A helical minibinder against a Vibrio DUF945 protein

The site on this DUF945 domain-containing protein from Vibrio posed a problem of mixed chemistry. Its largely helical surface set leucines, isoleucines and valines among serines, arginines and a run of acidic side chains. A binder had to cover the greasy parts while leaving the polar groups either a partner or access to water.

Target sequence: MLAQYFDRIDESIDALLATDLTETQKKAILALVKDSSEEVLASYNRAVRAETKVNVMKTKYDTICLSAMDAASGVH

Starting binder sequence: MSPFERFFAVYEALLAVIESVLAAGRPSERDRRELQVAIRLLRRGVRNAPADLRPPYRRILRDAERLHIALFGEPPPPD

Here is the predicted structure of the unmutated complex.
Amino acid sequence: MLAQYFDRIDESIDALLATDLTETQKKAILALVKDSSEEVLASYNRAVRAETKVNVMKTKYDTICLSAMDAASGVH
Amino acid sequence: MSPFERFFAVYEALLAVIESVLAAGRPSERDRRELQVAIRLLRRGVRNAPADLRPPYRRILRDAERLHIALFGEPPPPD
């Protein structure tokens, strides 16, 4: 998902260089693309970090539960 | 739809307008209309999004309004 967006951005920058748009128009496009990419990446990184933290906590819980079950089974 | 998915959808709409302008080498009246739709969605996000997404919405809205002026010679209409 995110890699596809950076590919589209790279293609847009290449296309921009080939156009007859004015320098003012090109600057406005670049500013929007840059700021949007930064904000999307920041928001995506927050979501990834939150999901990773939940997965780590679930893994720790599952490990504790399995260890407790092993201890309950005991060796006599 | 999640608040992040709403924000991302507006970014996709903006990127599609940019791609259309670049493919044609010039802005079209359809590009103007689609940009104005995206700007209305950005304004809604500034008012209604969760607090952590409002500054991103404001930043992108400013850029989108400036883009409208650069492409079409005038600011977008108010809501």

The binder, 79 residues long, met the site with its first and third helices. Each candidate was a single swap made in the best design so far and compared with it. All structures and changes in binding described here were computed, and none was measured.

1. The predicted verdict on Phe4His in the binder was that binding held steady. The phenylalanine, early in helix 1, lay against target Ser43, and histidine did the same, while binder Ile60 picked up a contact with target Glu39. A smaller, more polar ring apparently served about as well, and Phe4 stayed.

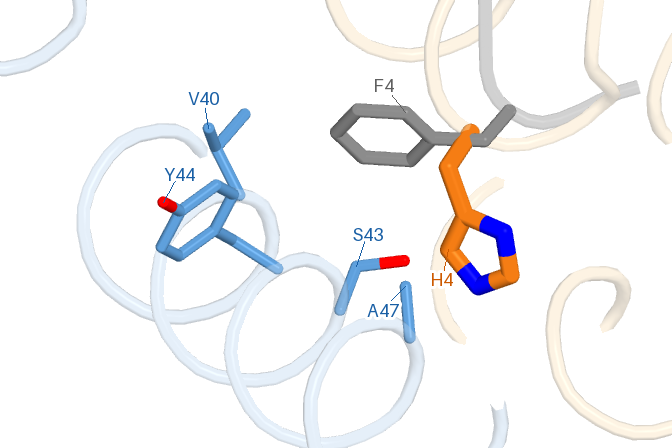
Phe4His is shown with the old side chain in gray, the new one in orange, and target Val40, Ser43, Tyr44 and Ala47 in blue. Each close-up shows one of several predicted models, with close polar atoms joined by dashes; the discussion ignores those that don't recur across predictions.

2. Against this target, Glu12Met was computed to make no real difference. The helix 1 glutamate only grazed target Tyr5 and Arg8, whereas methionine settled against the Tyr5 ring. That added hydrophobic contact brought no clear benefit, and the swap was dropped.

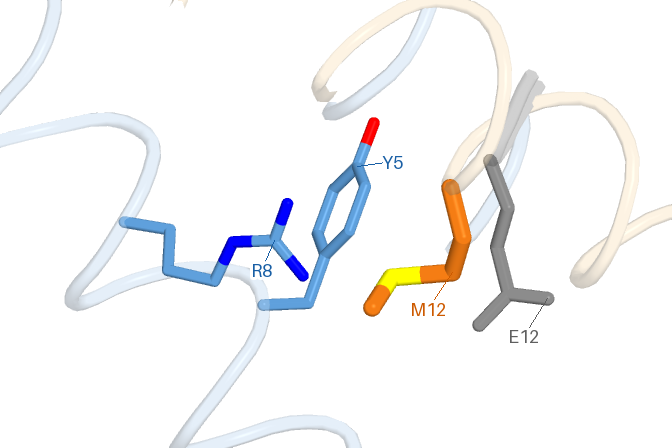
Glu12Met is shown beside target Tyr5 and Arg8.

3. The predicted effect of Arg66Asn on binding was positive. Both side chains, on helix 3, did little more than brush target Ala28, so the local contacts did not explain the gain. Elsewhere, binder Phe7 came against target Val40 and binder Ile60 against target Glu39, perhaps reflecting a small change in how the helices were seated. This became the best design so far.

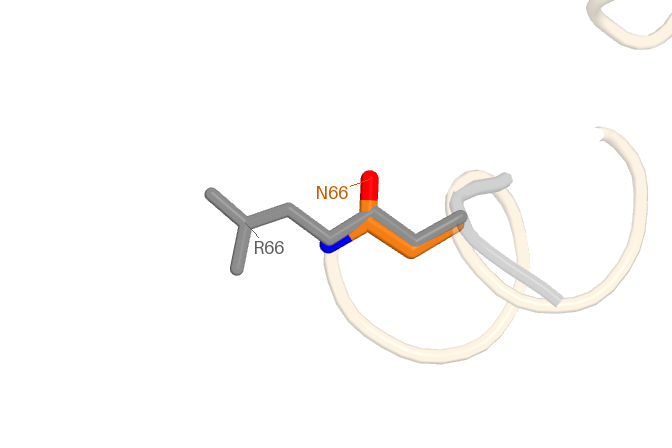
Arg66Asn is shown with no target residue near enough to be drawn.

4. Introducing Tyr11Asn into the binder greatly increased its predicted affinity. The tyrosine, on helix 1, had rested among target Tyr5, Ser36, Ser37 and Val40 and hydrogen-bonded to Ser37. Asparagine kept the Val40 contact and formed a hydrogen bond to Ser36 and a backbone hydrogen bond with Tyr5. Binder Glu12 also gained a salt bridge to target Arg8, binder Leu15 a contact with target Tyr5, and binder Asp52 a backbone hydrogen bond with target Arg46, although binder Ile60 left target Glu39. The short amide probably satisfied nearby polar groups while letting its neighbors settle closer. Asn11 was carried forward with Asn66.

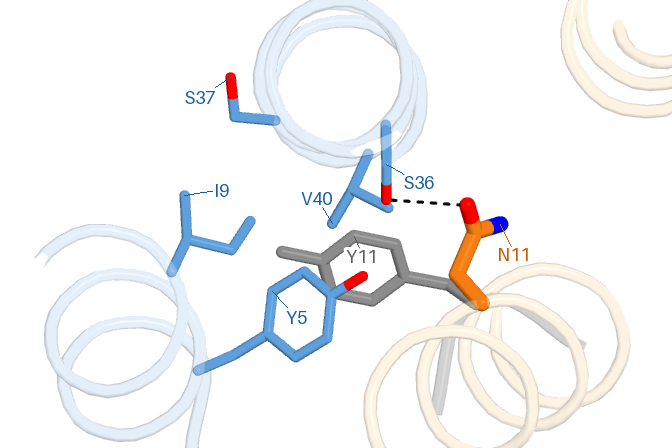
Tyr11Asn is shown among target Tyr5, Ile9, Ser36, Ser37 and Val40.

5. Placed in the best design so far, Asn11Phe seemed unfavorable to modelled binding. The ring touched target Tyr5, Ser36, Glu39 and Val40, but the asparagine's hydrogen bonds were gone. Binder Phe4 and Phe7 also came away from target Val40, and binder Glu12 from target Tyr5. With both aromatics trailing asparagine, this position appeared to suit a compact polar group, and Asn11 was retained.

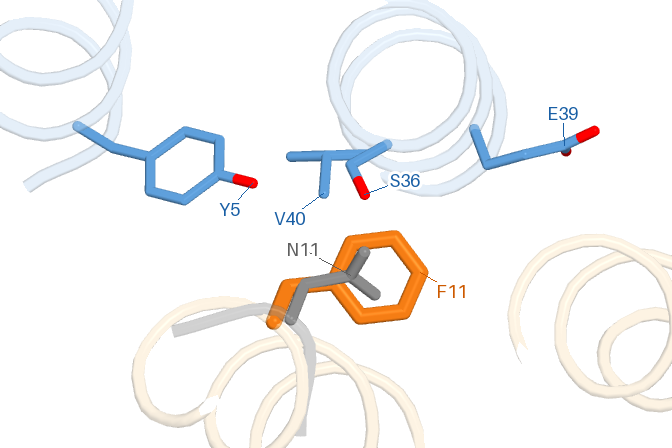
Asn11Phe is shown with target Tyr5, Ser36, Glu39 and Val40.

6. With Pro56Ala in the binder, predicted binding stayed level. Alanine sat against target Glu39 just as the helix 3 proline had, and nearby binder Asp52 traded its backbone hydrogen bond with target Arg46 for simple packing. The contact did not seem to require the proline ring, but the swap offered no gain and was not kept.

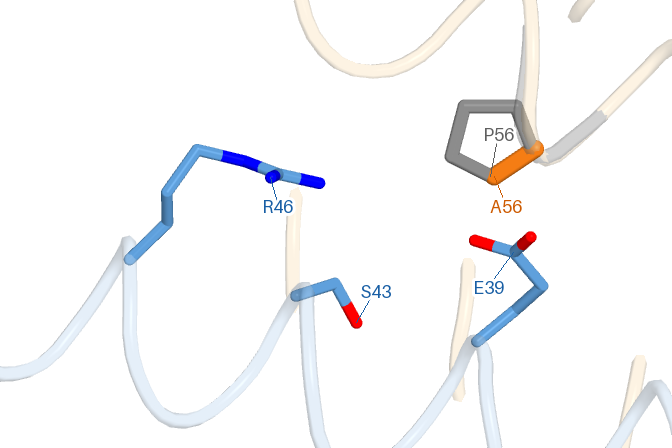
Pro56Ala is shown near target Glu39, Ser43 and Arg46.

7. Glu12Met, now alongside Asn11 and Asn66, again had no appreciable effect on computed binding to the target. This time the glutamate had a salt bridge with target Arg8 to lose, and methionine preserved only the packing against target Tyr5. Binder Asn11 also lost its backbone hydrogen bond with that tyrosine, while binder Ile18 reached target Val33. Either the lost polar links were worth little or new packing offset them. Glu12 remained.

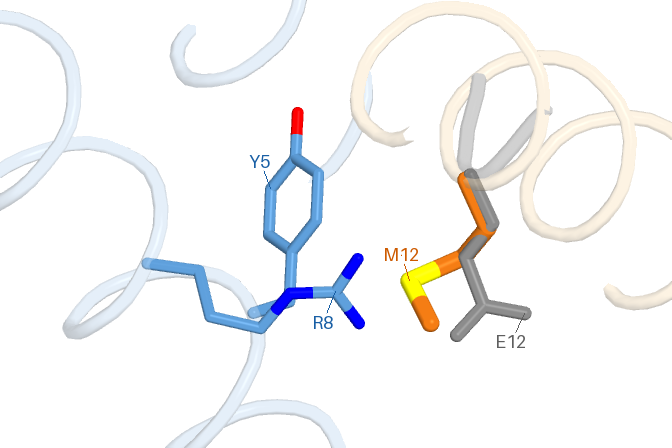
Glu12Met is shown with target Tyr5 and Arg8.

8. The modelled effect of Glu12Phe on binding was neutral. Phenylalanine spread across target Met1, Tyr5 and Arg8, exchanging the salt bridge for broader packing, and binder Asn11 again lost its bond to Tyr5. There was evidently room for a ring here but no reward for it, so the best design so far was unchanged.

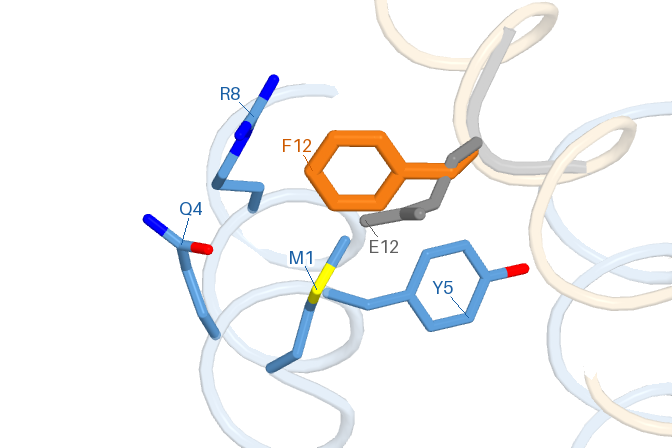
Glu12Phe is shown with target Met1, Gln4, Tyr5 and Arg8.

9. Introducing Arg59Lys left the binder's predicted affinity about where it was. From helix 3, arginine formed salt bridges with target Asp35, Glu38 and Glu39. Lysine still lay along Asp35 and Glu39 but paired its charge only with Glu39. The wider reach of the guanidinium group seemed dispensable, though Arg59 stayed in place.

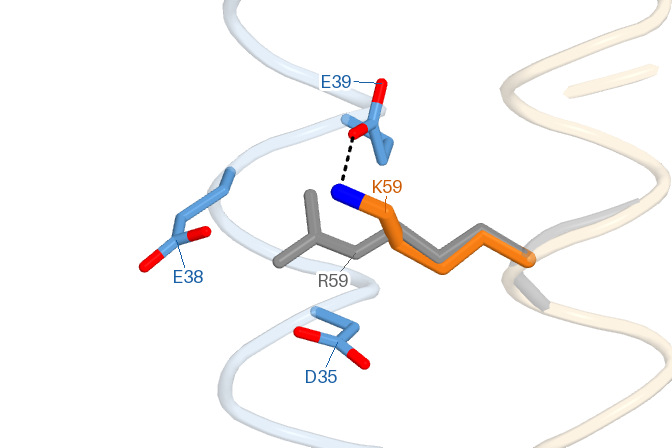
Arg59Lys is shown facing target Asp35, Glu38 and Glu39.

10. In the best design so far, Pro56Ser appeared inconsequential for predicted binding. Serine kept the proline's contact with target Glu39 and added a hydrogen bond to it, and binder Ile60 touched the same glutamate. The new bond may merely have replaced one to water. The swap was set aside.

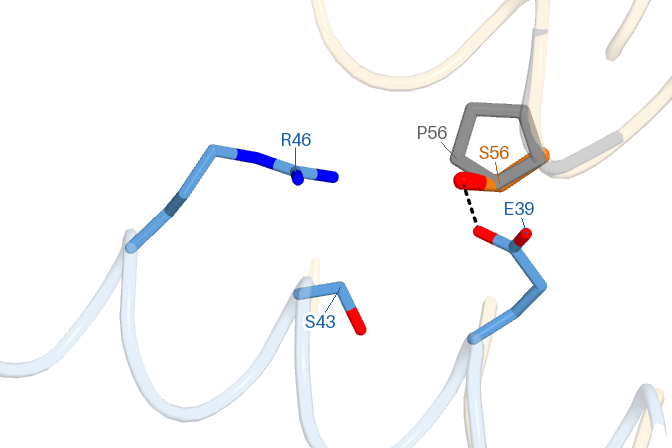
Pro56Ser is shown beside target Glu39, Ser43 and Arg46.

11. For Arg59Glu, the computed verdict was steady binding. Reversing the charge removed the salt bridges to target Asp35, Glu38 and Glu39 and left a carboxylate against Asp35. The contacts alone would have suggested a penalty and did not account for its absence, although water may have screened these charges. Arginine was kept.

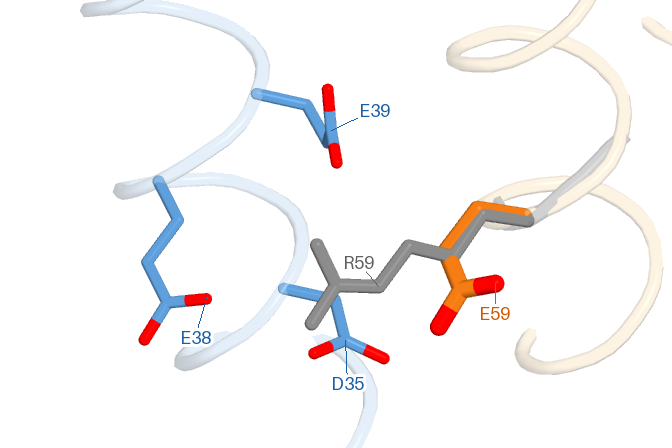
Arg59Glu is shown with target Asp35, Glu38 and Glu39.

12. Toward this target, Arg26Tyr was predicted to have essentially no effect. The residue sat in a binder loop, where arginine and tyrosine alike only skimmed target Leu21. It was probably too peripheral for the change in chemistry to register, and the candidate was not carried forward.

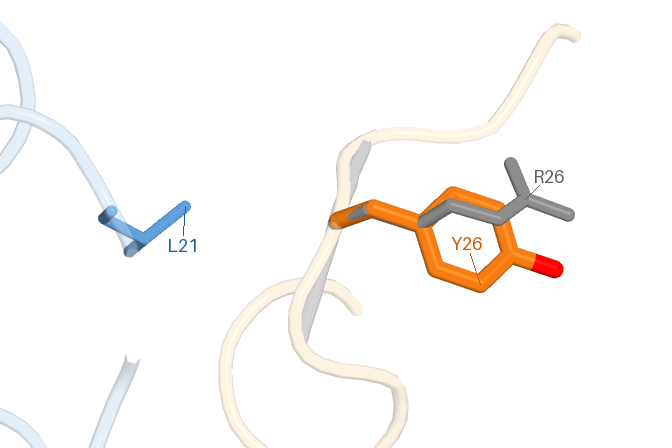
Arg26Tyr is shown near target Leu21.

13. The effect of Leu15Phe on predicted binding was negative. Leucine, on helix 1, fitted against target Tyr5, Arg8 and Ile9, and phenylalanine reached Ser12 and Val33 as well. Binder Asn11 lost its bond to target Tyr5 and binder Leu67 its contact with target Leu32, but the same losses had accompanied neutral swaps at position 12. More likely the rigid, bulkier ring fitted this spot poorly despite touching more of it. Leu15 stayed.

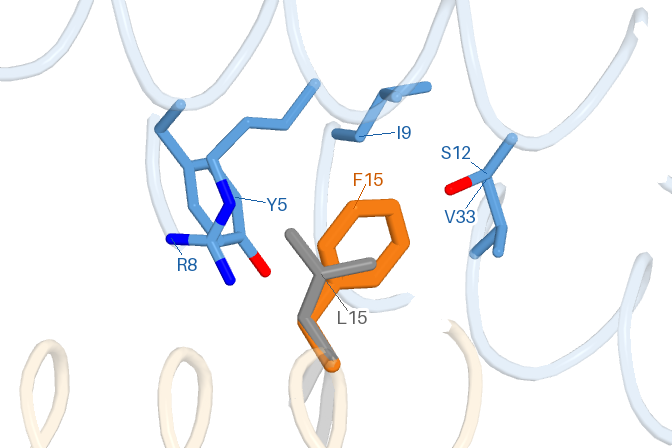
Leu15Phe is shown among target Tyr5, Arg8, Ile9, Ser12 and Val33.

14. Introducing Glu19Tyr sharply decreased the binder's computed affinity. The helix 1 glutamate had formed a salt bridge with target Arg8, whereas tyrosine made only glancing contact with target Glu11 and Ser12. Binder Glu12 also lost its hold on target Arg8 and Tyr5, and binder Asn11 its bond to Tyr5. Since losing the Glu12 bridge had been tolerated while Glu19 was present, the likely cost lay in leaving Arg8 without an acidic partner from the binder. The swap was rejected.

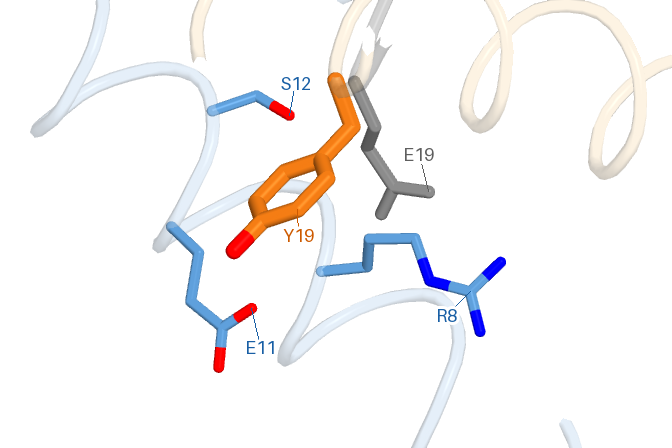
Glu19Tyr is shown with target Arg8, Glu11 and Ser12.

15. Glu12Arg, placed in the best design so far, seemed to matter little for modelled binding. Arginine gave up the salt bridge to target Arg8 but still leaned on target Tyr5. Even a positive charge was tolerated, which supported the idea that binder Glu19 was the more important partner for Arg8. Glu12 was retained.

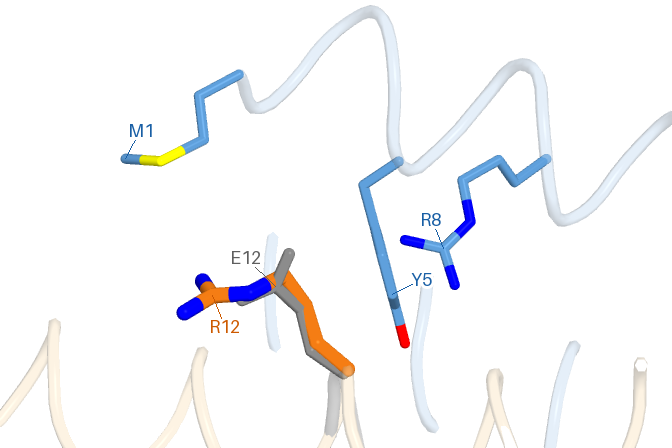
Glu12Arg is shown beside target Met1, Tyr5 and Arg8.

16. With Ala70Ser in the binder, predicted binding held steady. Both residues, late in helix 3, nestled against target Thr24 and Gln25 and made a backbone hydrogen bond with Gln25, so the hydroxyl added no new interaction. Binder Asn11 and Glu12 lost their links to target Tyr5, and binder Leu67 to target Leu32, without evident cost. Ala70 stayed.

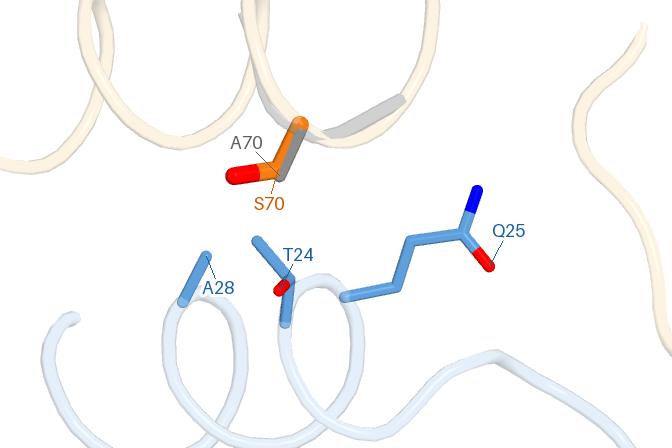
Ala70Ser is shown with target Thr24, Gln25 and Ala28.

The best design overall was candidate 4, carrying Tyr11Asn + Arg66Asn. It was predicted to bind far better than the start, and its interface was modelled with confidence.

Final binder sequence: MSPFERFFAVNEALLAVIESVLAAGRPSERDRRELQVAIRLLRRGVRNAPADLRPPYRRILRDAENLHIALFGEPPPPD

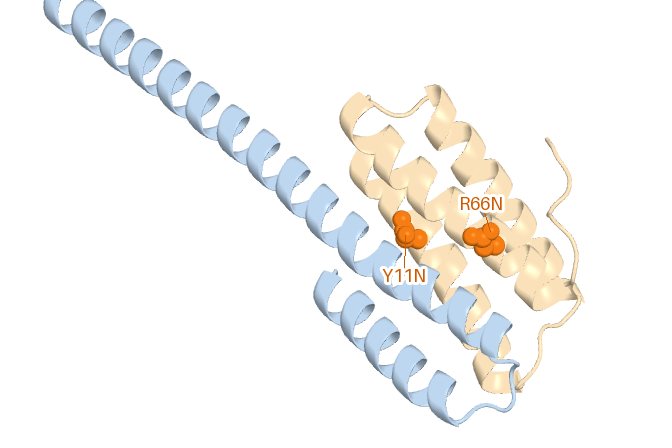
The whole final complex is shown with the target in pale blue, the binder in pale orange, and the side chains changed by Tyr11Asn + Arg66Asn as orange spheres.

What the predictions favored was clearest on binder helix 1: a small hydrogen-bonding side chain at position 11, facing target Tyr5 and Ser36, leucine at 15, and an acid at 19 to pair with target Arg8. On helix 3, asparagine was preferred to arginine at 66, for reasons that remained unclear. Hydrophobic cover came from binder Phe4, Phe7 and Phe8 around target Val40, and from binder Leu14, Ile18 and Leu67 around target Leu32, although of these only Phe4 was varied.

Binder positions 4, 12, 26, 56, 59 and 70 accepted the swaps tried, including charge reversals at 12 and 59, so a salt bridge in the model was no guarantee of importance. The predictions favored keeping aromatic rings out of positions 11, 15 and 19, even where a ring touched more of the target.